Researcher: The surface this nanobody is to cover is a patch of strands and adjoining loops on bS6, a bacterial small ribosomal subunit protein.

The target is: MKMRKYEMMVIFRPELSDEELDAQENLLKESVESKGGKWIETVKWGKRKFAYPIMKLTEGYYYIYYFYLPGSEVLNLKNEIKLNDKILRFMIVRKEEKRSVQ

The starting nanobody is: QVKLQESGGGLVQPGGSLRLSCASSVPVFRLLASGWYRQAPGKQRELVAGIFIGDPPQYADSVKGRFTISRDDAKNTVFLQMNSLTTEDTAVYYCNARLVSRSEPGDYWGQGTQVTVSS

Backbone model:
């Protein structure tokens, strides 16, 4: 019913193969679509180790996914992702309204 | 385009406290990383405290136990609480953020706020 656009950044373990990364994307796509959502786009940043003086950043494959999802399903998606041991970190943000209302 | 604005600096006696604020033009929950750096005269800029998504805050050894970094999503602000200040903490303090975007993440810096701890 209330479909929102989401941006999801995911950091996968650095040892995954290209085939495993493709499988992980397909699993996420299936999860979103099974919850009544719609996959839009995948943006691949590839393997990153963001080095910053002193601050340690996670090495891994960085992906950004765009999809529509009912807002009521966001918690369910988050809970599924938390159980996935191939994912080191993730972040889901709503993108439907770029500018905030005052 | 990300704009960061620091505030809360000033003159303080040793042993005192200050709270720095970094107002962000983008929601702070979108930041991959955010943090505070400082630069004393003649020194290189150094990390003071930082938050990387999903990790506990990181602190420079020289400030552990005295400084606390935090985020307030409702205020779109990153804070640095500085307690038990010493003259060695005198520096310009800069807010930094790294944003998630369709292109590679970029580093964004504020203009800085002066903190002076006078004996």

Modeller: All structures and outcomes here reflect how a prediction model sees the interface, and none is a laboratory measurement. Mutations are always in the binder, numbered sequentially rather than by an antibody scheme. The starting design, our first working design, has no reliable placement on the target.

Researcher: What does Gly54 to Pro in CDR2 do?

Modeller: The result is expected to be a weaker binder. Proline restricts the backbone, but neither version docks convincingly, so contacts cannot explain the loss.

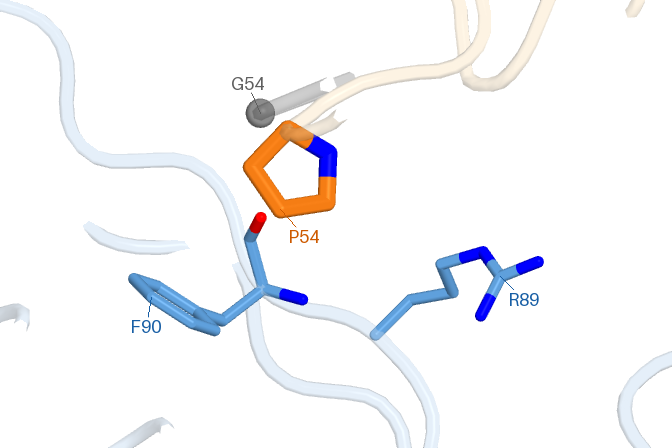
Gly54 to Pro near target Arg89 and Phe90, with the old binder laid onto the new pose, the old side chain gray, the new one orange and target residues blue. In every panel, a dashed line is a polar contact in that particular model; the discussion ignores those that don't recur across predictions.

Researcher: And Phe29 to Leu in CDR1, with Val100 to Ser and Asp107 to Glu in CDR3?

Modeller: Together they should give a weaker binder. The pose stays uncertain, and no single mutation can be blamed.

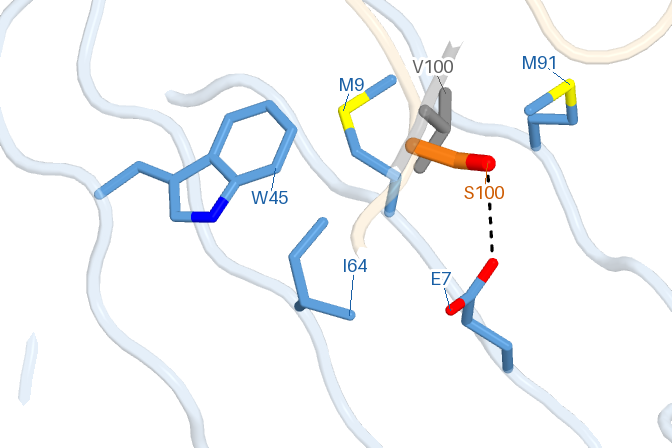
Val100 to Ser, with target Glu7, Met9, Trp45, Ile64 and Met91.

Researcher: What about Asp107 to Val alone?

Modeller: Again, expect a weaker binder. A charge gives way to a branched hydrocarbon, but with no dependable pose the reason is unclear.

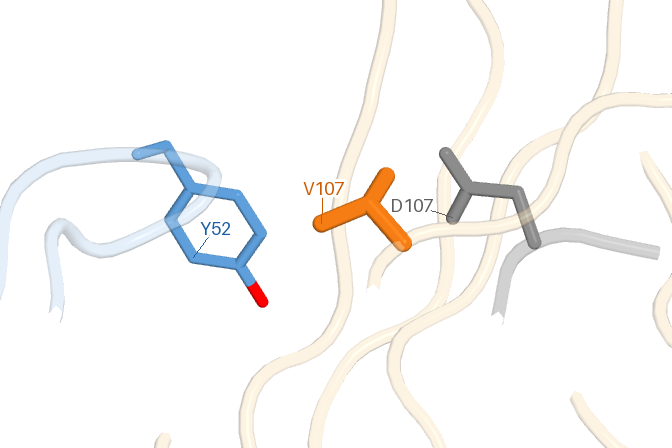
Asp107 to Val, with target Tyr52.

Researcher: How does Asn96 to Ile, at the base of CDR3, fare?

Modeller: This is expected to be a stronger binder, and it becomes the working design. A credible pose appears, with Ile96 resting against Ile54 in a target loop. That nonpolar partner probably suits isoleucine better than asparagine's polar amide.

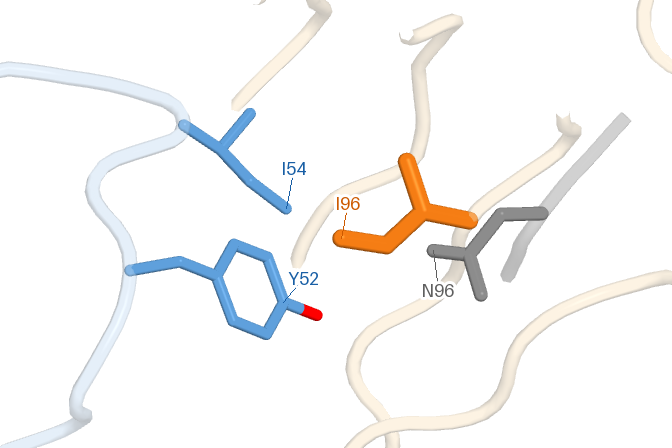
Asn96 to Ile, with target Tyr52 and Ile54.

Researcher: What happens with Pro105 to Met, further along CDR3?

Modeller: The prediction is a much stronger binder, so Met105 joins Ile96 in the working design. Proline lies against target Trp45, while methionine also reaches target Arg48, Phe50 and Tyr62. Its long, flexible side chain seems well suited to fitting among these rings. Binder Phe52 also gains contact with target Ile54.

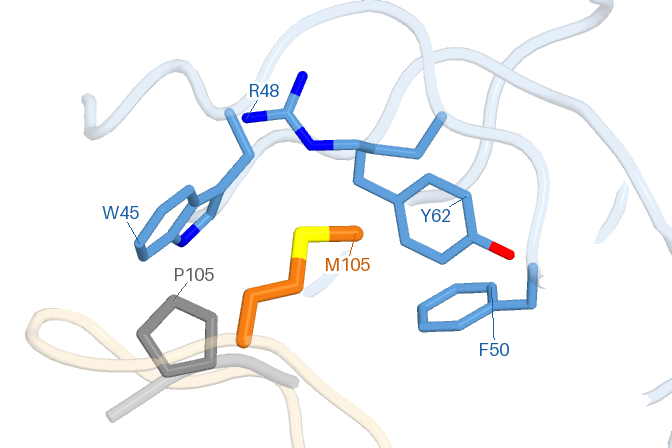
Pro105 to Met, with target Trp45, Arg48, Phe50 and Tyr62.

Researcher: And Val100 to Gly?

Modeller: It is expected to bind about as well, and the working design stays. Valine sits on target Met9, Tyr62 and Ile64, whereas glycine only grazes Met9 and Ile64. Other contacts shift both ways: binder Arg98 loses a hydrogen bond to target Tyr52's backbone, for example, while binder Leu32 meets target Tyr62 and binder Leu47 meets target Ile54. The gains may offset the losses.

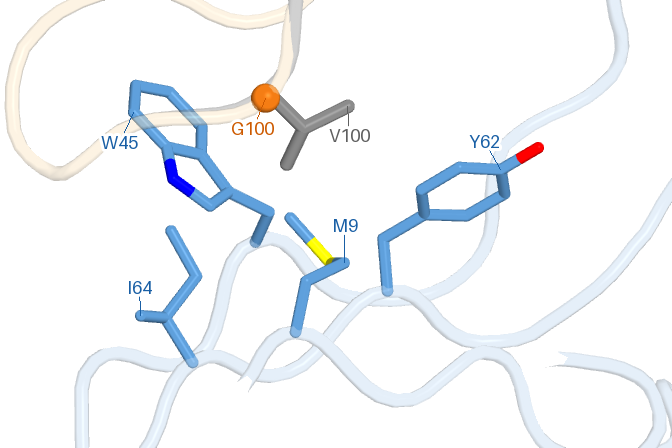
Val100 to Gly, with target Met9, Trp45, Tyr62 and Ile64.

Researcher: What of Ser103 to Thr in the same loop?

Modeller: Predicted binding is essentially unchanged, and Ser103 stays. Both residues merely brush target Trp45, so the added methyl appears to have little to do.

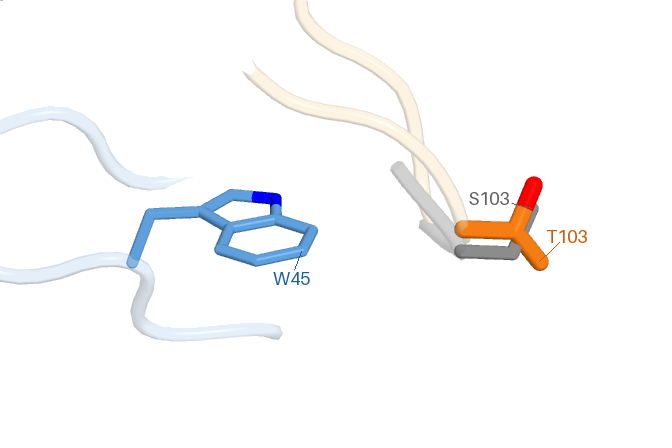
Ser103 to Thr, with target Trp45.

Researcher: How about Leu32 to Tyr in CDR1?

Modeller: A weaker binder is expected. Tyrosine keeps leucine's contacts with target Met9 and Ile11, adds Met91 and Tyr62, and hydrogen bonds to the latter. However, binder Phe52 leaves target Ile11. Burying a hydroxyl may carry a cost, but the contacts alone do not explain the decline.

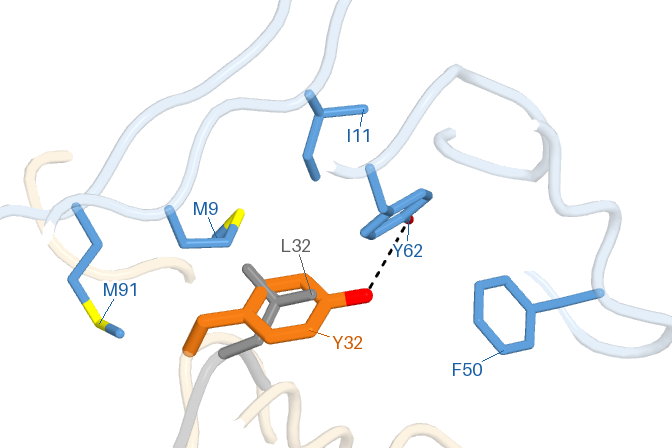
Leu32 to Tyr, with target Met9, Ile11, Phe50, Tyr62 and Met91.

Researcher: Suppose Leu32 to Phe comes with Val100 to Gly and Ser103 to Thr?

Modeller: That combination is expected to be a far weaker binder, with no trustworthy pose. The glycine and threonine are each tolerated alone, but this trial cannot separate the effect of phenylalanine from that of combining them.

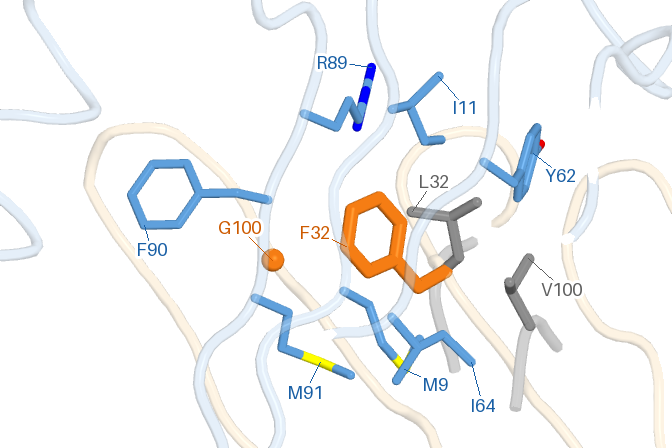
Leu32 to Phe and Val100 to Gly, with target Met9, Ile11, Tyr62, Ile64, Arg89, Phe90 and Met91.

Researcher: What does Gly106 to Leu in CDR3 bring?

Modeller: It makes for a weaker predicted binder. Glycine skims target Phe50, leucine finds no consistent partner, and binder Phe52 loses target Ile54. The loop may need glycine's backbone freedom here.

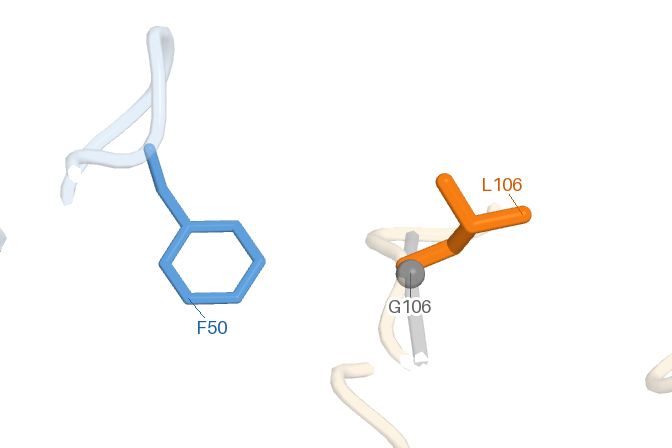
Gly106 to Leu, with target Phe50.

Researcher: And Met105 to Glu?

Modeller: Expect a much weaker binder. Methionine's packing with target Trp45, Arg48, Phe50 and Tyr62 gives way to an uncertain pose. Glutamate could in principle pair with that arginine, but the largely aromatic site probably makes shedding water from a charge too costly.

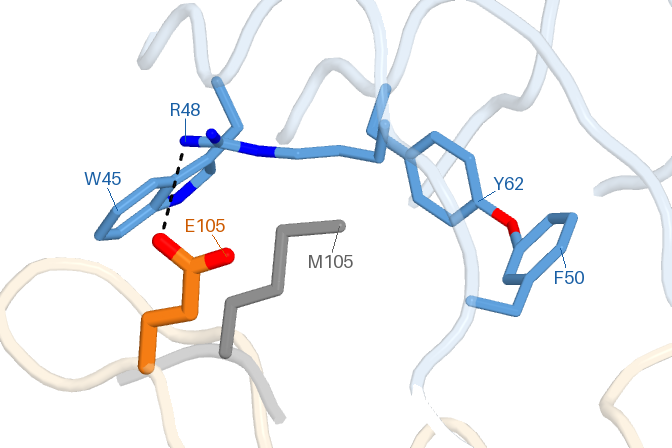
Met105 to Glu, with target Trp45, Arg48, Phe50 and Tyr62.

Researcher: What about Phe29 to Leu, Arg98 to Gly and Ser103 to Gly together?

Modeller: They are predicted to yield a far weaker binder, and the pose becomes unreliable. In the working design, Phe29 covers target Val93, while Arg98 lies against target Phe50 and Ile54 and hydrogen bonds to target Tyr52's backbone. Losing the arginine is a plausible cause, though the new glycines could also loosen CDR3, and no mutation is isolated.

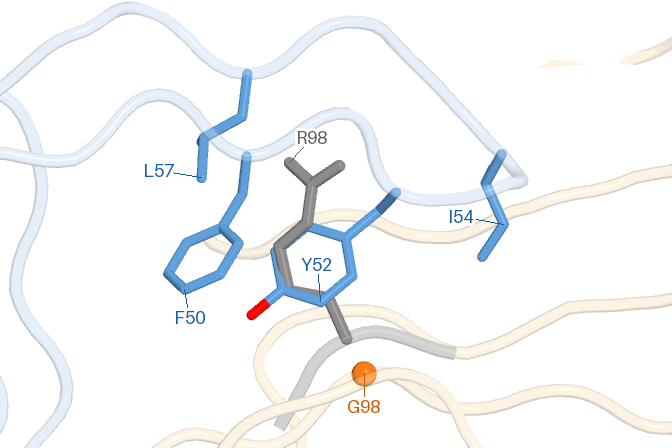
Arg98 to Gly, with target Phe50, Tyr52, Ile54 and Leu57.

Researcher: And Leu32 to Phe and Val100 to Gly, with Gln58 to Lys in CDR2?

Modeller: A much weaker binder is expected here too, without a settled pose. The replaced leucine and valine share target Met9, and the glutamine rests on target Met55. Altering both of those Met9 partners at once might be disruptive, but the lysine could also contribute.

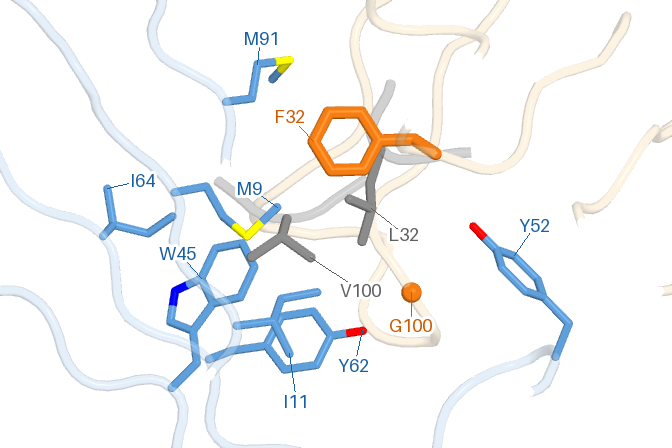
Leu32 to Phe and Val100 to Gly, with target Met9, Ile11, Trp45, Tyr52, Tyr62, Ile64 and Met91.

Researcher: How does Leu32 to Phe do alongside Ile53 to Met in CDR2 and Leu99 to Tyr in CDR3?

Modeller: This is expected to be a stronger binder, and all three enter the working design. Phe32 keeps target Met9 and Ile11 and extends to Leu57, Arg89, Phe90 and Met91. Binder position 53 touches target Met91 before and after, while position 99 has no lasting contact either way.

Binder Arg98 gains hydrogen bonds to target Tyr62 and the backbone of target Leu57, and binder Arg45 meets target Tyr52, although binder Phe52 loses target Ile11, Ile54 and Leu57. The Phe32 ring may suit this mostly nonpolar patch when Val100 is present, but the credit belongs to the set.

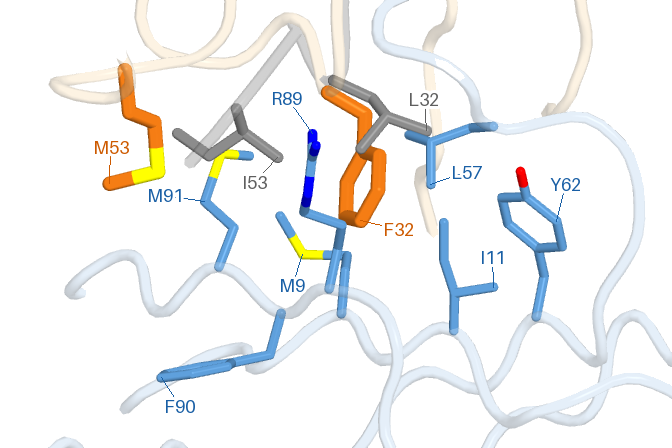
Leu32 to Phe and Ile53 to Met, with target Met9, Ile11, Leu57, Tyr62, Arg89, Phe90 and Met91.

Researcher: What does Val100 to Gly do in this working design?

Modeller: Now it is expected to give a weaker binder. Valine's packing on target Met9, Tyr62 and Ile64 shrinks to a glancing touch on Ile64. Binder Phe32 loses target Arg89, Phe90 and Met91, and new contacts from binder Phe52 and Met53 apparently cannot compensate. Valine may help hold Phe32 in place, which would fit glycine being tolerated alongside Leu32.

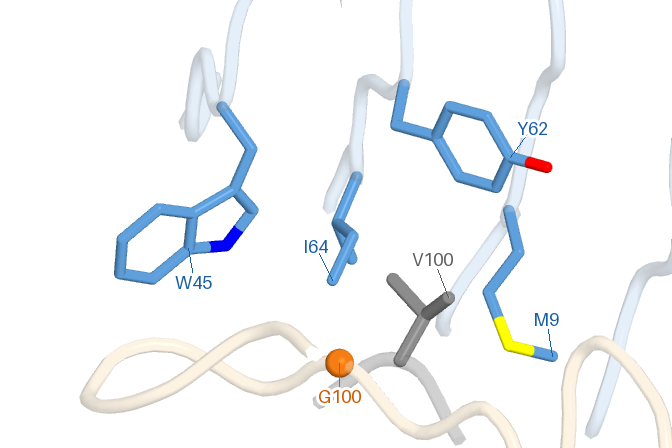
Val100 to Gly, with target Met9, Trp45, Tyr62 and Ile64.

Researcher: And Gln58 to Lys, Val100 to Gly and Ser103 to Thr together?

Modeller: The expectation is a far weaker binder. Lys58 gives up glutamine's packing and backbone hydrogen bond with target Met55, Gly100 hardly reaches target Ile64, and Thr103 still just brushes target Trp45. Binder Phe32 and Ala33 lose contacts too, despite some gains elsewhere. The drop exceeds that from glycine alone, suggesting the losses add up.

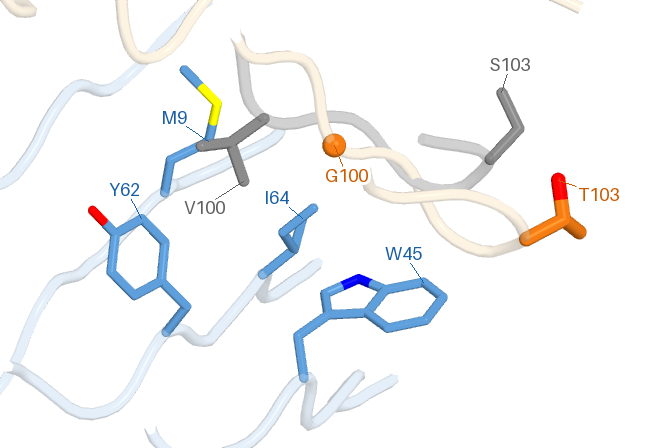
Val100 to Gly and Ser103 to Thr, with target Met9, Trp45, Tyr62 and Ile64.

Researcher: What about Gln58 to Lys by itself?

Modeller: It should be a weaker binder. Lysine still leans on target Met55, but loses the backbone hydrogen bond and brings a positive charge near target Lys56. Both changes probably count against it.

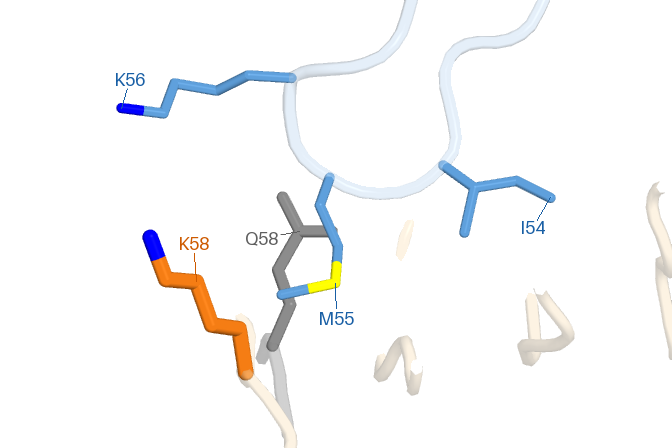
Gln58 to Lys, with target Ile54, Met55 and Lys56.

Researcher: Which design comes out best overall?

Modeller: The one carrying Leu32 to Phe, Ile53 to Met, Asn96 to Ile, Leu99 to Tyr and Pro105 to Met. It is expected to be a much stronger binder than the start, and its predicted interface is confident.

Its sequence is: QVKLQESGGGLVQPGGSLRLSCASSVPVFRLFASGWYRQAPGKQRELVAGIFMGDPPQYADSVKGRFTISRDDAKNTVFLQMNSLTTEDTAVYYCIARYVSRSEMGDYWGQGTQVTVSS

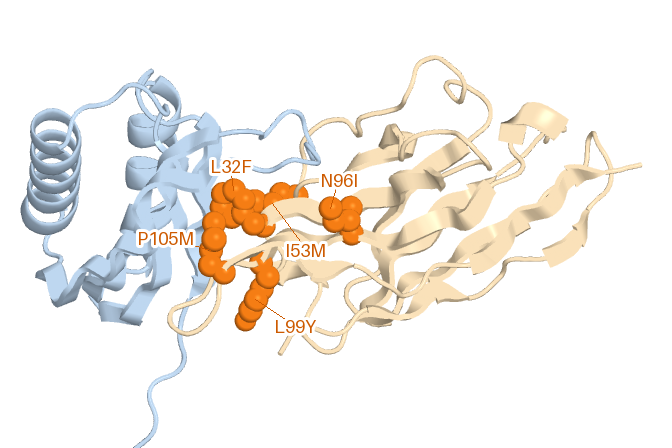
The whole final complex, with the target pale blue, the binder pale orange and side chains that differ from the start as orange spheres.

Researcher: So what does this target want from a binder?

Modeller: The predictions favor nonpolar side chains at the core of the interface: isoleucine at binder position 96 against target Ile54, and methionine at 105 among target Trp45, Arg48, Phe50 and Tyr62. Binder Phe32 and Val100 cover the strands around target Met9, with the phenylalanine favored only in the company of Val100, Met53 and Tyr99.

Polar groups complete the modelled fit. Binder Arg98 and Gln58 hydrogen bond to the target's loop backbone. Binder Arg30, Asp55 and Arg102 form salt bridges with target Glu7, Arg89 and Glu41 respectively, though no trial tests those pairs.

In the binder, the predictions argue against glutamate at 105, lysine at 58, tyrosine at 32, leucine in place of Gly106, and glycine at 100 once Phe32 is present.